# Substitutions in a minibinder designed against RlmN

The target was the bacterial probable dual-specificity RNA methyltransferase RlmN.

Target sequence: MNKINIKDLGPEELEDFVINLGEKSYRATQLGKWIYKRGVSSFDKMTDLSKDFRASLSQAATISSLKMIEERISFDGTKKYIFGLFDGNRIESVLIPENGRNTLCISAQVGCALGCTFCLTGRVGRIRNLKTSEILDQFLEVNNRNNGSVTNIVFMGMGEPLDNLENTVKALKTFTHPDFIGFSPKRITVSTSGIVPKIRELGKQISVNLSVSLNAPTDELRNEIMPINKKYPIRELIEESARFPVPRRKTLTFEYVLINGVNDSDEDARKLGDLLMGVRCKVNLIPFNEAYPLPYKSPPDERVFGFQKVLLSYGLHVRIRKNRGRDILGACGQLAADYPLNNKRAYKFSNQVKED

Starting binder sequence: MRITDRLEDYIDNFDDEDVEDIAEVIIFIAEDRIENSDNSRTRSEYRRFLRRFKRFFSDDFFDDDDDDDAYDAFQDLIRELIDLVEDD

Backbone model:
């Protein structure tokens, strides 16, 4: 590889790169402002940089972009983007307008290796981690196309961000760098299925919101629907997540996908309330988003409200999340970037859940 | 953790986006105590609280002009509910 993609460099690496080209470190800040604030992708247009420096950059580096293959717009205003990657793979991002916020849901991997039974991304299988540039470019492309209106970022698209920790951290540092993208950490959420040592490692490097996909009140049930639980049981997951340094006045969030006849009983809700006793947290209840060929059904509204009522009786901070973008397959657990679904992975997965 | 312990935690640990969710918890607790109390004095106290809370919450709290007075008033309402629950 002859040239480096500038967007694959974290802020510290960008400084080192600029120094290795014979320039002072503050030139890295200038370069980053051109790329991330001004959206410039040609070194020749960066006129506060010397001609010699621009020439060195052109010989040593490139500035990437993503190709938008498709934009789908829901009747509820949600926008789904399918992006083409340099190697022919595809990813999705979803822009969700709600209550004066414009939240961009971004992907961290092509596919996902964790194999949760209720998510189409798991049926795609894991193909590869995204590079730092590919994480950032989802924001840069969508934000530019939407007049700079993105206000919040959530890693809730395709893949597990903690299975791609190095690139995720570099992207987070660029997202929050005041001279670059400049998002407040309070407006960024990292979601995880529960790779416990990676939660600890992330927390040593950055403070952002953490969302944990819990989805069951017991290890027995969680083992059936989220194979990662066999390695990192619920107690270990909650203990480590509770230590994660969320931003000031923010609170750890647990996500709970309600699946009809699987995890949505009043007894399951009582077990969840008992489990979260003594834990400072929010709970997001998400009625399951049906998607072929997943074998699960969304619970009726009465079941969802009943589950919520039990949790409210514990004094828990509970929100039922309204699904957005269902008509364009942009809702939680529906992202597959039009890949063929992996029948071998789906069969093995389905067999484990159904027979266990 | 008692329900009052969790309510006390909310006094110190919420932001603007949490307010509507916490208000729903407060309303649920008050309504549950009204429905399940055999004591008419207790039911009357929770009904009075709930009327004040719903009026304040729906009229003032969703105004775009969020200020320190609105936050203080919300915290005081949570403290009032705590007192009712502890006396109950």
């Amino acid at each position: 590889m002859n040239k480096i993609n500038i967007k694959d460099l974290g802020p510290e690496e960008l400084e080192d790169f600029v120094i290795n080209l014979g320039e002072k470190s503050y030139r890295a800040t200038q370069l980053g402002k051109w790329i991330y604030k001004r959206g410039v992708s040609s070194f020749d247009k960066m006129t506060d940089l010397s001609k010699d420096f621009r020439a060195s950059l052109s010989q040593a580096a490139t500035i990437s972009s993503l190709k938008m293959i498709e934009e789908r717009i829901s009747f509820d205003g949600t926008k789904k983007y399918i992006f083409g990657l340099f190697d022919g793979n595809r990813i999705e991002s979803v822009l969700i307008p709600e209550n004066g916020r414009n939240t961009l849901c971004i992907s961290a991997q092509v596919g996902c290796a964790l194999g949760c039974t209720f998510c189409l991304t798991g049926r795609v299988g894991r193909i590869r981690n995204l590079k730092t540039s590919e994480i950032l470019d989802q924001f840069l492309e969508v934000n530019n196309r939407n007049n700079g209106s993105v206000t919040n970022i959530v890693f809730m698209g395709m893949g597990e961000p903690l299975d791609n920790l190095e690139n995720t951290v570099k992207a987070l540092k660029t997202f929050t760098h005041p001279d670059f993208i400049g998002f407040s950490p309070k407006r960024i959420t990292v979601s995880t299925s529960g790779i416990v040592p990676k939660i600890r490692e992330l927390g040593k490097q950055i403070s952002v919101n953490l969302s944990v996909s819990l989805n069951a009140p017991t290890d027995e049930l969680r083992n059936e629907i989220m194979p990662i639980n066999k390695k990192y049981p619920i107690r270990e997951l909650i203990e480590e997540s509770a230590r994660f340094p969320v931003p000031r006045r923010k609170t750890l969030t647990f996500e709970y996908v309600l699946i009809n006849g699987v995890n949505d009983s009043d007894e399951d809700a009582r077990k969840l309330g008992d489990l979260l006793m003594g834990v400072r947290c929010k709970v997001n209840l998400i009625p399951f988003n049906e998607a072929y060929p997943l074998p699960y059904k969304s619970p009726p509204d009465e079941r969802v409200f009943g589950f919520q009522k039990v949790l409210l009786s514990y004094g828990l901070h509970v929100r039922i999340r309204k699904n957005r973008g269902r008509d364009i397959l942009g809702a939680c657990g529906q992202l597959a970037a039009d890949y063929p679904l992996n029948n071998k992975r789906a069969y093995k997965f389905s067999n484990q859940v159904k027979e266990d | 953790m008692r329900i009052t312990d969790r309510l006390e935690d909310y006094i110190d640990n919420f932001d603007d986006e949490d307010v509507e969710d916490i208000a729903e918890v407060i309303i649920f607790i008050a309504e549950d105590r009204i429905e399940n109390s055999d004591n008419s004095r207790t039911r009357s106290e929770y009904r009075r609280f709930l009327r004040r809370f719903k009026r304040f919450f729906s009229d003032d709290f969703f105004d775009d002009d969020d200020d320190d007075d609105a936050y203080d008033a919300f915290q005081d309402l949570i403290r009032e509910l705590i007192d009712l629950v502890e006396d109950d």

The structures and the effect of every sequence change were predicted computationally, not measured.

## Binder helices 1 and 2

The first variant carried Ile26Val in helix 2 and ranked about level with the starting design, which remained the reference, the best design so far. Neither isoleucine nor valine made a lasting contact with the target, which probably explains why losing a methyl group mattered little.

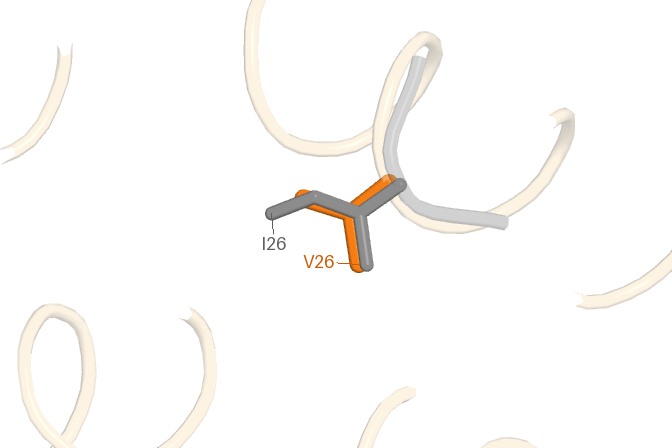
Binder Ile26Val, with the old side chain gray and the new one orange; target residues, blue in close-ups, are too distant to appear here. The close-ups each come from a single predicted structure, whose polar contacts are dashed; the text counts only contacts that most of the models share.

Ile3Ala, near the start of helix 1, weakened predicted binding and was not kept. The isoleucine had only grazed target Ser313, Tyr314 and Gly315, yet with alanine the binder could no longer be placed reliably. The larger hydrophobic side chain may have shielded this edge of the interface or steadied the helix.

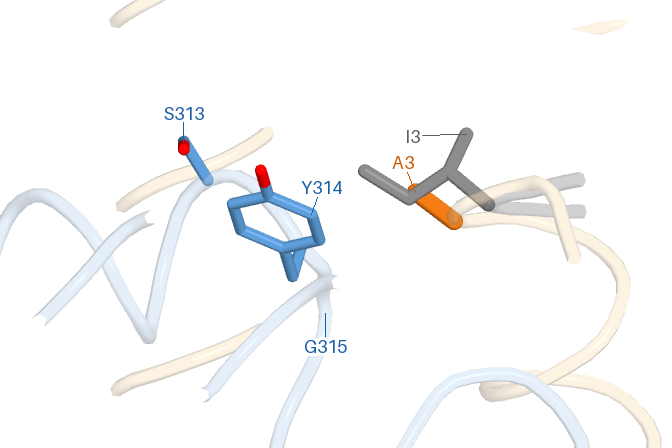
Binder Ile3Ala beside target Ser313, Tyr314 and Gly315.

Combining Ile3Ala with Phe14Val in the loop after helix 1, and Glu17Lys and Asp18Gly in helix 2, gave a variant that ranked far worse. In the reference, the backbone of binder Phe14 hydrogen-bonded to target Arg249. Binder Glu17 formed salt bridges with target Arg101 and Lys250, and binder Asp18 paired with target Lys282 while resting against His317. The variant had no well-defined binding mode. Removing acids from so basic a surface was a plausible cause, although the individual effects could not be separated.

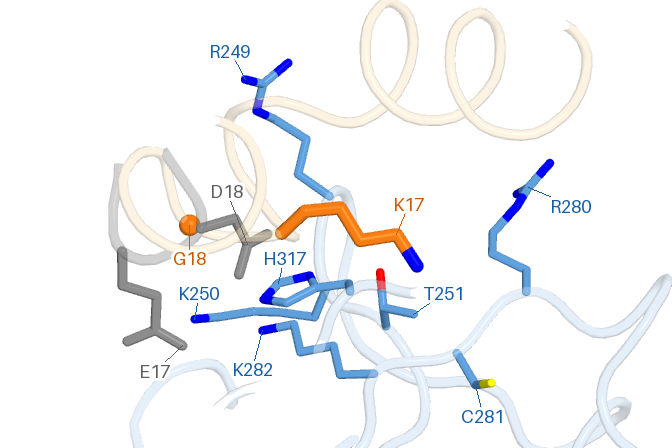
Binder Glu17Lys and Asp18Gly, overlaid on the reference pose, near target Lys250, Arg280, Lys282 and His317.

With Phe28Val, farther along helix 2, predicted affinity rose, and this variant became the reference. The phenylalanine had lain against target Lys309, Leu312 and Ser313, whereas valine touched just Leu312 and Ser313. A compact hydrophobic group may have fitted this target helix more comfortably than an aromatic ring, though the contacts alone did not explain the gain.

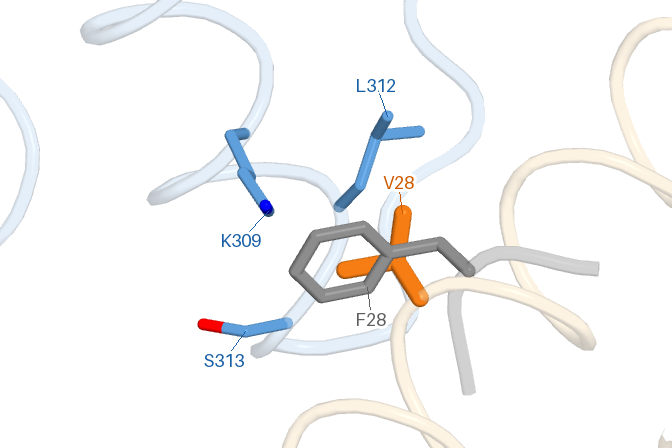
Binder Phe28Val facing target Lys309, Leu312 and Ser313.

## The binder loop and the target's basic patch

Glu17Asp, early in helix 2, left predicted binding essentially unchanged, so glutamate stayed. The shorter acid kept the salt bridge to target Arg101 but lost the one to Lys250, along with a backbone hydrogen bond to target Arg319. A negative charge within reach of Arg101 thus appeared to matter more than the exact length of the side chain.

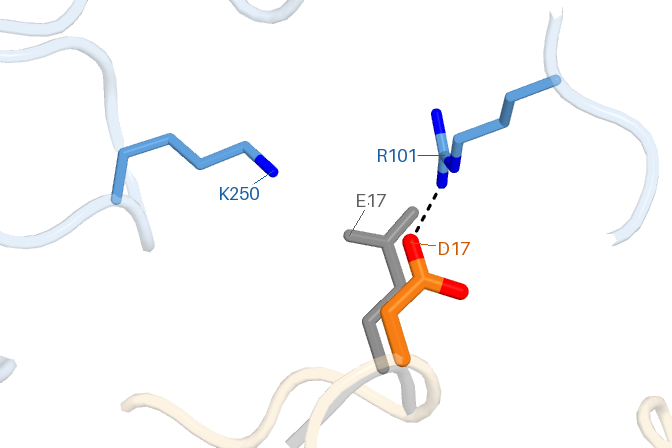
Binder Glu17Asp with target Arg101 and Lys250.

The loop substitution Asp15Glu ranked better and was carried forward. Both acids made only glancing contact with target Arg249 and Lys250, so no new interaction accounted for the improvement. The extra methylene may have let the carboxylate sit more favorably near these positive charges without forming a fixed pair.

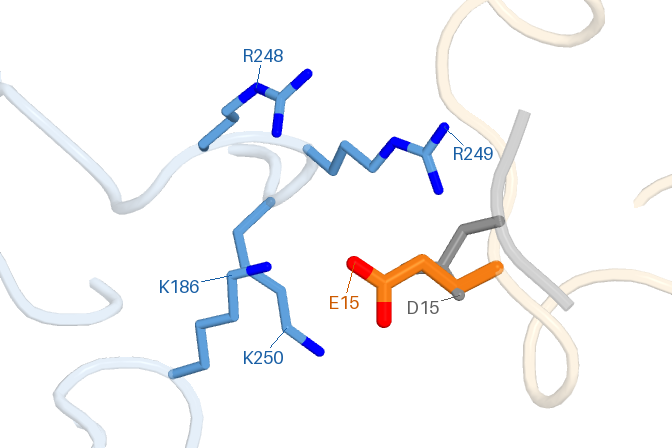
Binder Asp15Glu near target Lys186, Arg248, Arg249 and Lys250.

When Glu17Lys was made alone on the new reference, predicted affinity fell sharply. Glutamate had bridged to target Arg101 and Lys250, and lysine, which brought a like charge to that site, left the binder without a dependable placement. Because aspartate had been tolerated here, charge reversal was the likely cause.

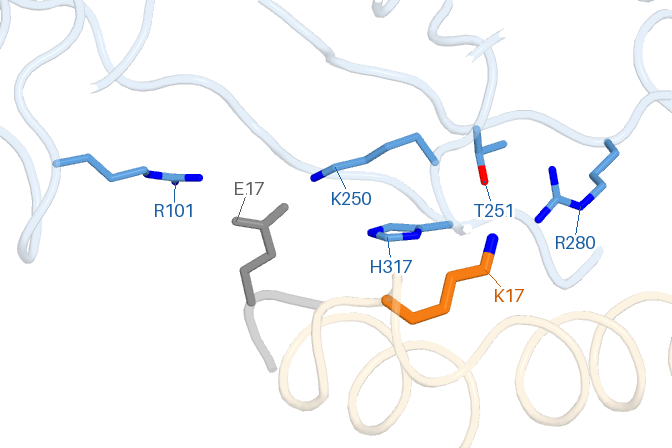
Binder Glu17Lys, overlaid on the reference pose, among target Arg101, Lys250, Thr251, Arg280 and His317.

A variant with Tyr10Asn in helix 1 and Glu17Asp and Asp32Ala in helix 2 ranked far below the reference. Binder Tyr10 had hydrogen-bonded to the backbone of target Gly315 and His317 and packed against His317, while binder Asp32 had touched target Ser313. The variant's position on the target was uncertain. Since Glu17Asp had been neutral earlier, the other substitutions were the likelier causes, particularly as asparagine lacks the reach and ring of tyrosine, but neither was tested alone.

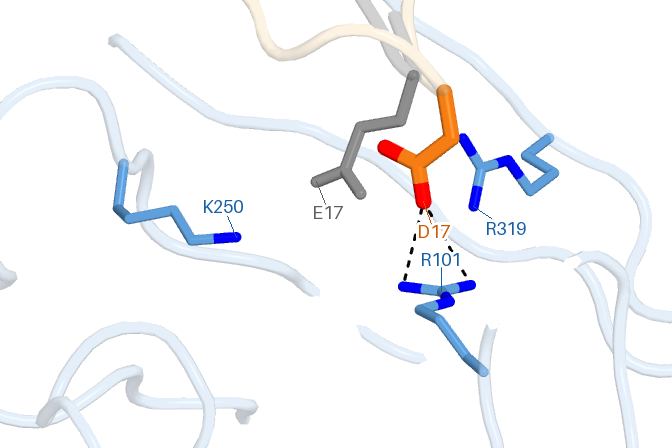
The binder's Glu17Asp substitution with target Arg101, Lys250 and Arg319.

Tyr10Trp, together with Phe14Trp and Glu15Asn in the loop, made predicted binding much weaker. Tryptophan is aromatic but has no hydroxyl with which to reproduce the tyrosine's hydrogen bonding to the target backbone. Binder Phe14 had no persistent target contact in this reference, and Glu15Asn removed a charge beside target Arg249 and Lys250. No reliable complex emerged, and any of these changes could have contributed.

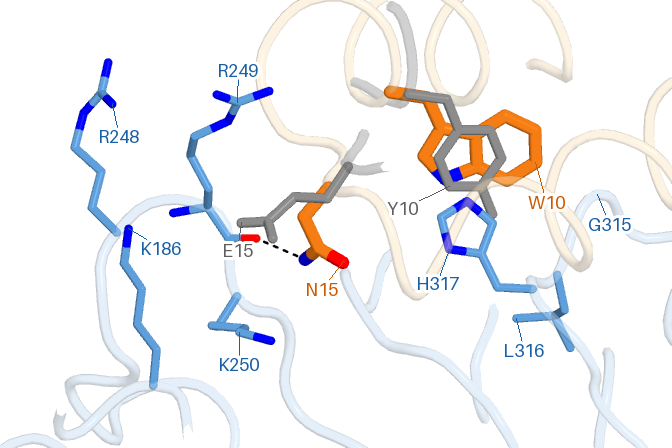
Binder Tyr10Trp and Glu15Asn, with target residues including Arg249, Lys250, Gly315 and His317.

Glu15Trp by itself caused a large fall in predicted affinity. Although the glutamate had merely brushed target Arg249 and Lys250, the tryptophan variant could not be positioned with confidence. Lost electrostatic attraction, added bulk or an altered loop shape could each have been responsible. Sparse contacts evidently did not mean that a position was free to vary.

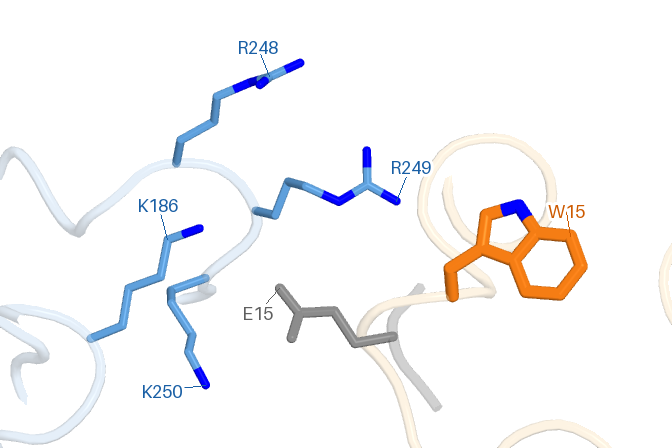
Binder Glu15Trp beside target Lys186, Arg248, Arg249 and Lys250.

## Helix 1 and the interface periphery

The next variant joined Arg6Trp and Tyr10Asp in helix 1 with Glu24Leu in helix 2, and it ranked far worse. Binder Arg6 had hydrogen-bonded to the backbone of target Leu276 and Val279 and lain across Gly315 and Leu316, while binder Glu24 had rested on target Leu312. The variant had no clear binding mode. Tryptophan cannot match arginine as a hydrogen-bond donor, and aspartate cannot replace the ring of Tyr10, so the helix 1 changes may have removed its grip on the target backbone. Their effects were not isolated.

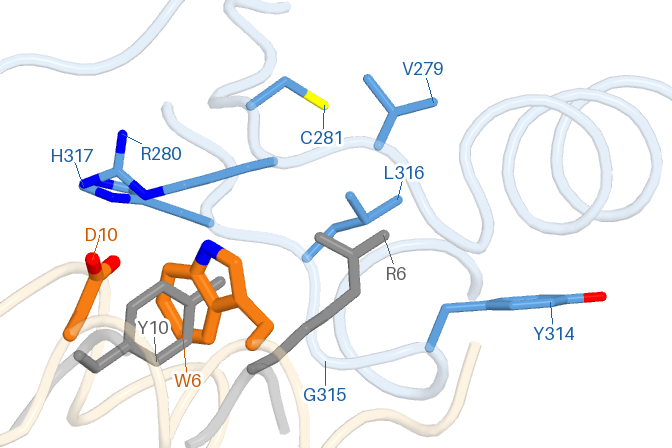
Binder Arg6Trp and Tyr10Asp, overlaid on the reference pose, near target Val279, Arg280, Gly315, Leu316 and His317.

Glu15Met in the loop, Thr42Leu in helix 3, and Asp69Glu and Asp87Gln in helix 4 together lowered predicted affinity steeply. Methionine packed against target Arg249, but binder Glu17 lost its salt bridge to target Arg101. The other substituted positions made no stable target contact before or after. The result fitted a preference for an acid at binder position 15, although indirect effects from helices 3 and 4 could not be excluded.

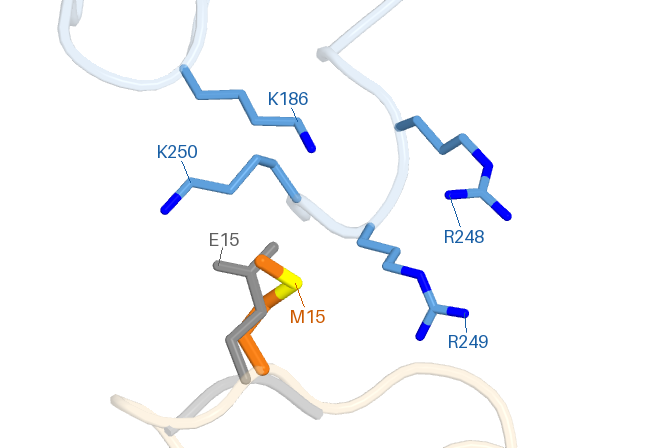
Binder Glu15Met with target Lys186, Arg248, Arg249 and Lys250.

## Helix 2 and the target surface from Leu312 to Arg319

Asp21Glu, Glu24Lys and Ile29Leu, all in helix 2, strengthened predicted binding and were adopted into the reference. Binder Glu21 kept the salt bridge to target Arg319 and packed against both Arg319 and His317. It lost the aspartate's hydrogen bond to His317, but binder Asp18 gained one. Binder Lys24 lay on target Leu312 as glutamate had, suggesting that this contact relied on the aliphatic part of the side chain. Binder Leu29 settled against target Ser313, whereas isoleucine had only skimmed Leu312 and Gly315. The gain could not be assigned to any one substitution.

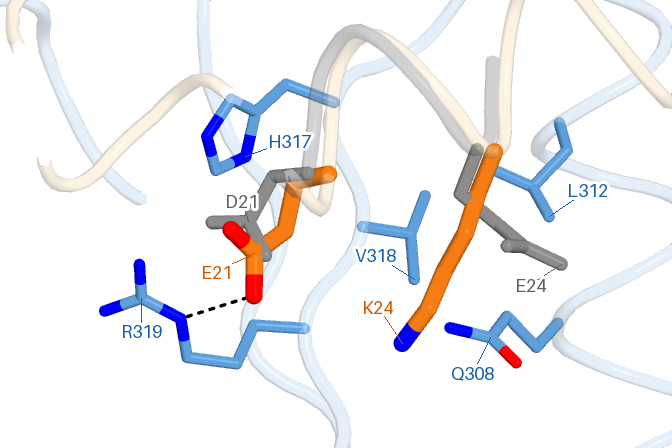
Binder Asp21Glu and Glu24Lys facing target Gln308, Leu312, His317, Val318 and Arg319.

With Tyr10His in helix 1 and Glu17Arg and Glu21Asp in helix 2, the design ranked much worse. Its contacts could not be predicted reliably. Histidine may have been too short to reach the target backbone at Gly315 and His317, and arginine, like lysine before it, placed a positive charge opposite target Arg101 and Lys250. Glu21Asp merely restored a residue present in earlier references, making it the least likely cause.

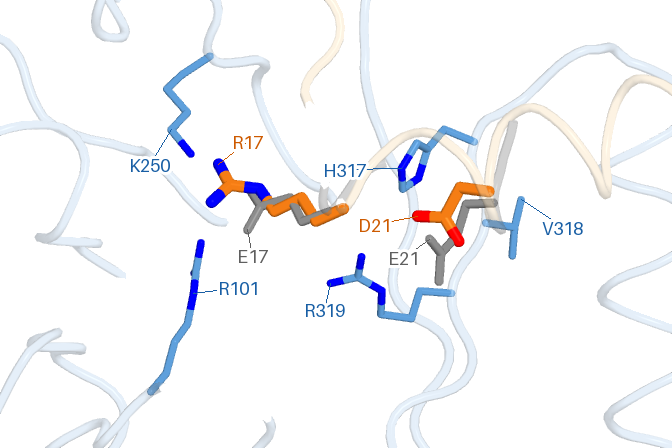
Binder Glu17Arg and Glu21Asp, overlaid on the reference pose, with target Arg101, Lys250, His317 and Arg319.

Glu21Asp was then combined with Ile11Val in helix 1 and Phe62Gly in a later loop; predicted affinity rose, and all three were kept. Binder Asp21 recovered its hydrogen bond to target His317 and retained the salt bridge to Arg319, while binder Asp18 gave up its hydrogen bond to His317. Binder Leu29 also came to rest on target Gly315. Positions 11 and 62 had no sustained target contact in either form, so any contribution from them was presumably indirect. Both acids at position 21 had now appeared in improved variants, and neither was shown to be superior.

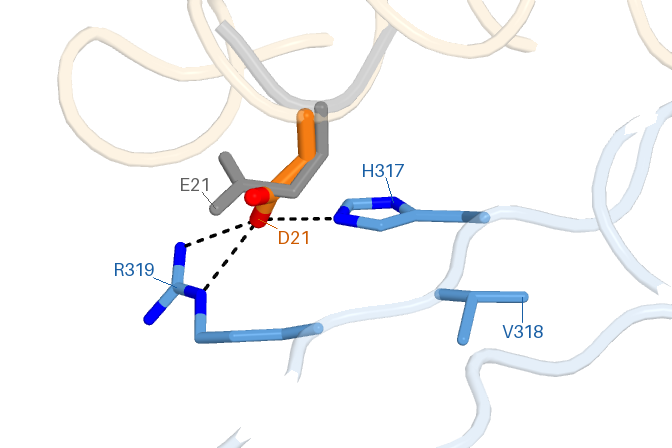
Binder Glu21Asp beside target His317, Val318 and Arg319.

A variant carrying Lys24Leu and Asp32Asn in helix 2, Lys54Leu in helix 3 and Asp66Pro in a loop ranked better and replaced the reference. Binder Leu24 maintained the contact with target Leu312, now with a wholly nonpolar side chain suited to that partner. Binder Asn32 lightly touched target Ser313, where the aspartate had no longer held a steady contact, and positions 54 and 66 stayed out of the interface. Better hydrophobic matching was one possible explanation, and a change in the binder's own stability was another.

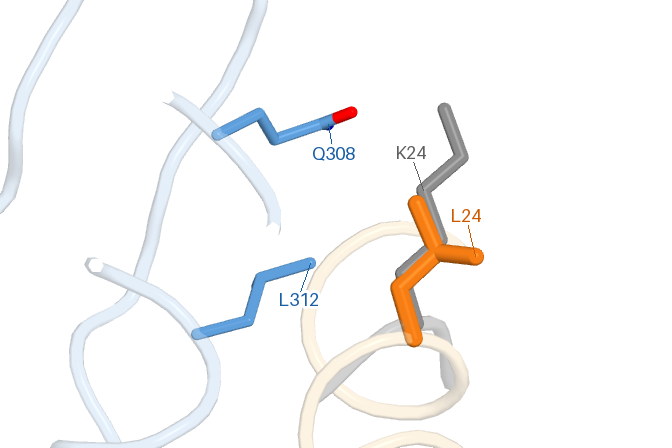
Binder Lys24Leu with target Gln308 and Leu312.

## The whole interface

This last variant was the best overall, ranking far above the starting design with a confidently predicted interface. It carried Ile11Val, Asp15Glu, Glu24Leu, Phe28Val, Ile29Leu, Asp32Asn, Lys54Leu, Phe62Gly and Asp66Pro.

Final binder sequence: MRITDRLEDYVDNFEDEDVEDIALVIIVLAENRIENSDNSRTRSEYRRFLRRFLRFFSDDFGDDDPDDDAYDAFQDLIRELIDLVEDD

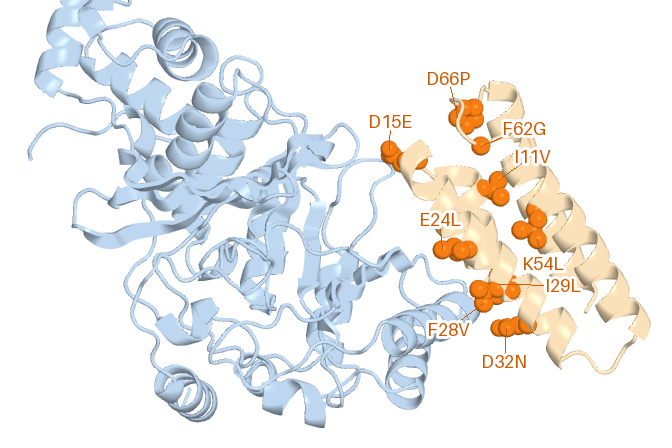
The final complex, with the target pale blue, the binder pale orange and the side chains that differ from the start as orange spheres.

On helix 1, the predictions favored keeping side chains able to hydrogen-bond to the target backbone. Binder Arg6 reached target Leu276, Met277 and Val279, and binder Tyr10 reached target Gly315 and His317. Around them, binder Ile3 packed against target Tyr314, binder Asp9 paired with target Arg280, and the backbone of binder Met1 bonded to that of target Met277.

Opposite the target's basic residues, the predictions favored acids. Binder Glu17 paired with target Arg101, binder Asp18 with target Lys282 and Arg319, and binder Asp21 with target Arg319. Either acid served at positions 17 and 21, while glutamate was preferred at 15. Farther along helix 2, the best design presented aliphatic side chains of moderate size, Leu24, Val25, Val28 and Leu29, to the surface around target Leu312 and Ser313, and valine outranked phenylalanine at 28.

The changes most clearly disfavored were a positive charge at binder position 17, tryptophan at 15 and truncation of Ile3 to alanine. Replacing Arg6, Tyr10 or Asp18 also accompanied much weaker predicted binding, although that evidence came only from combined substitutions.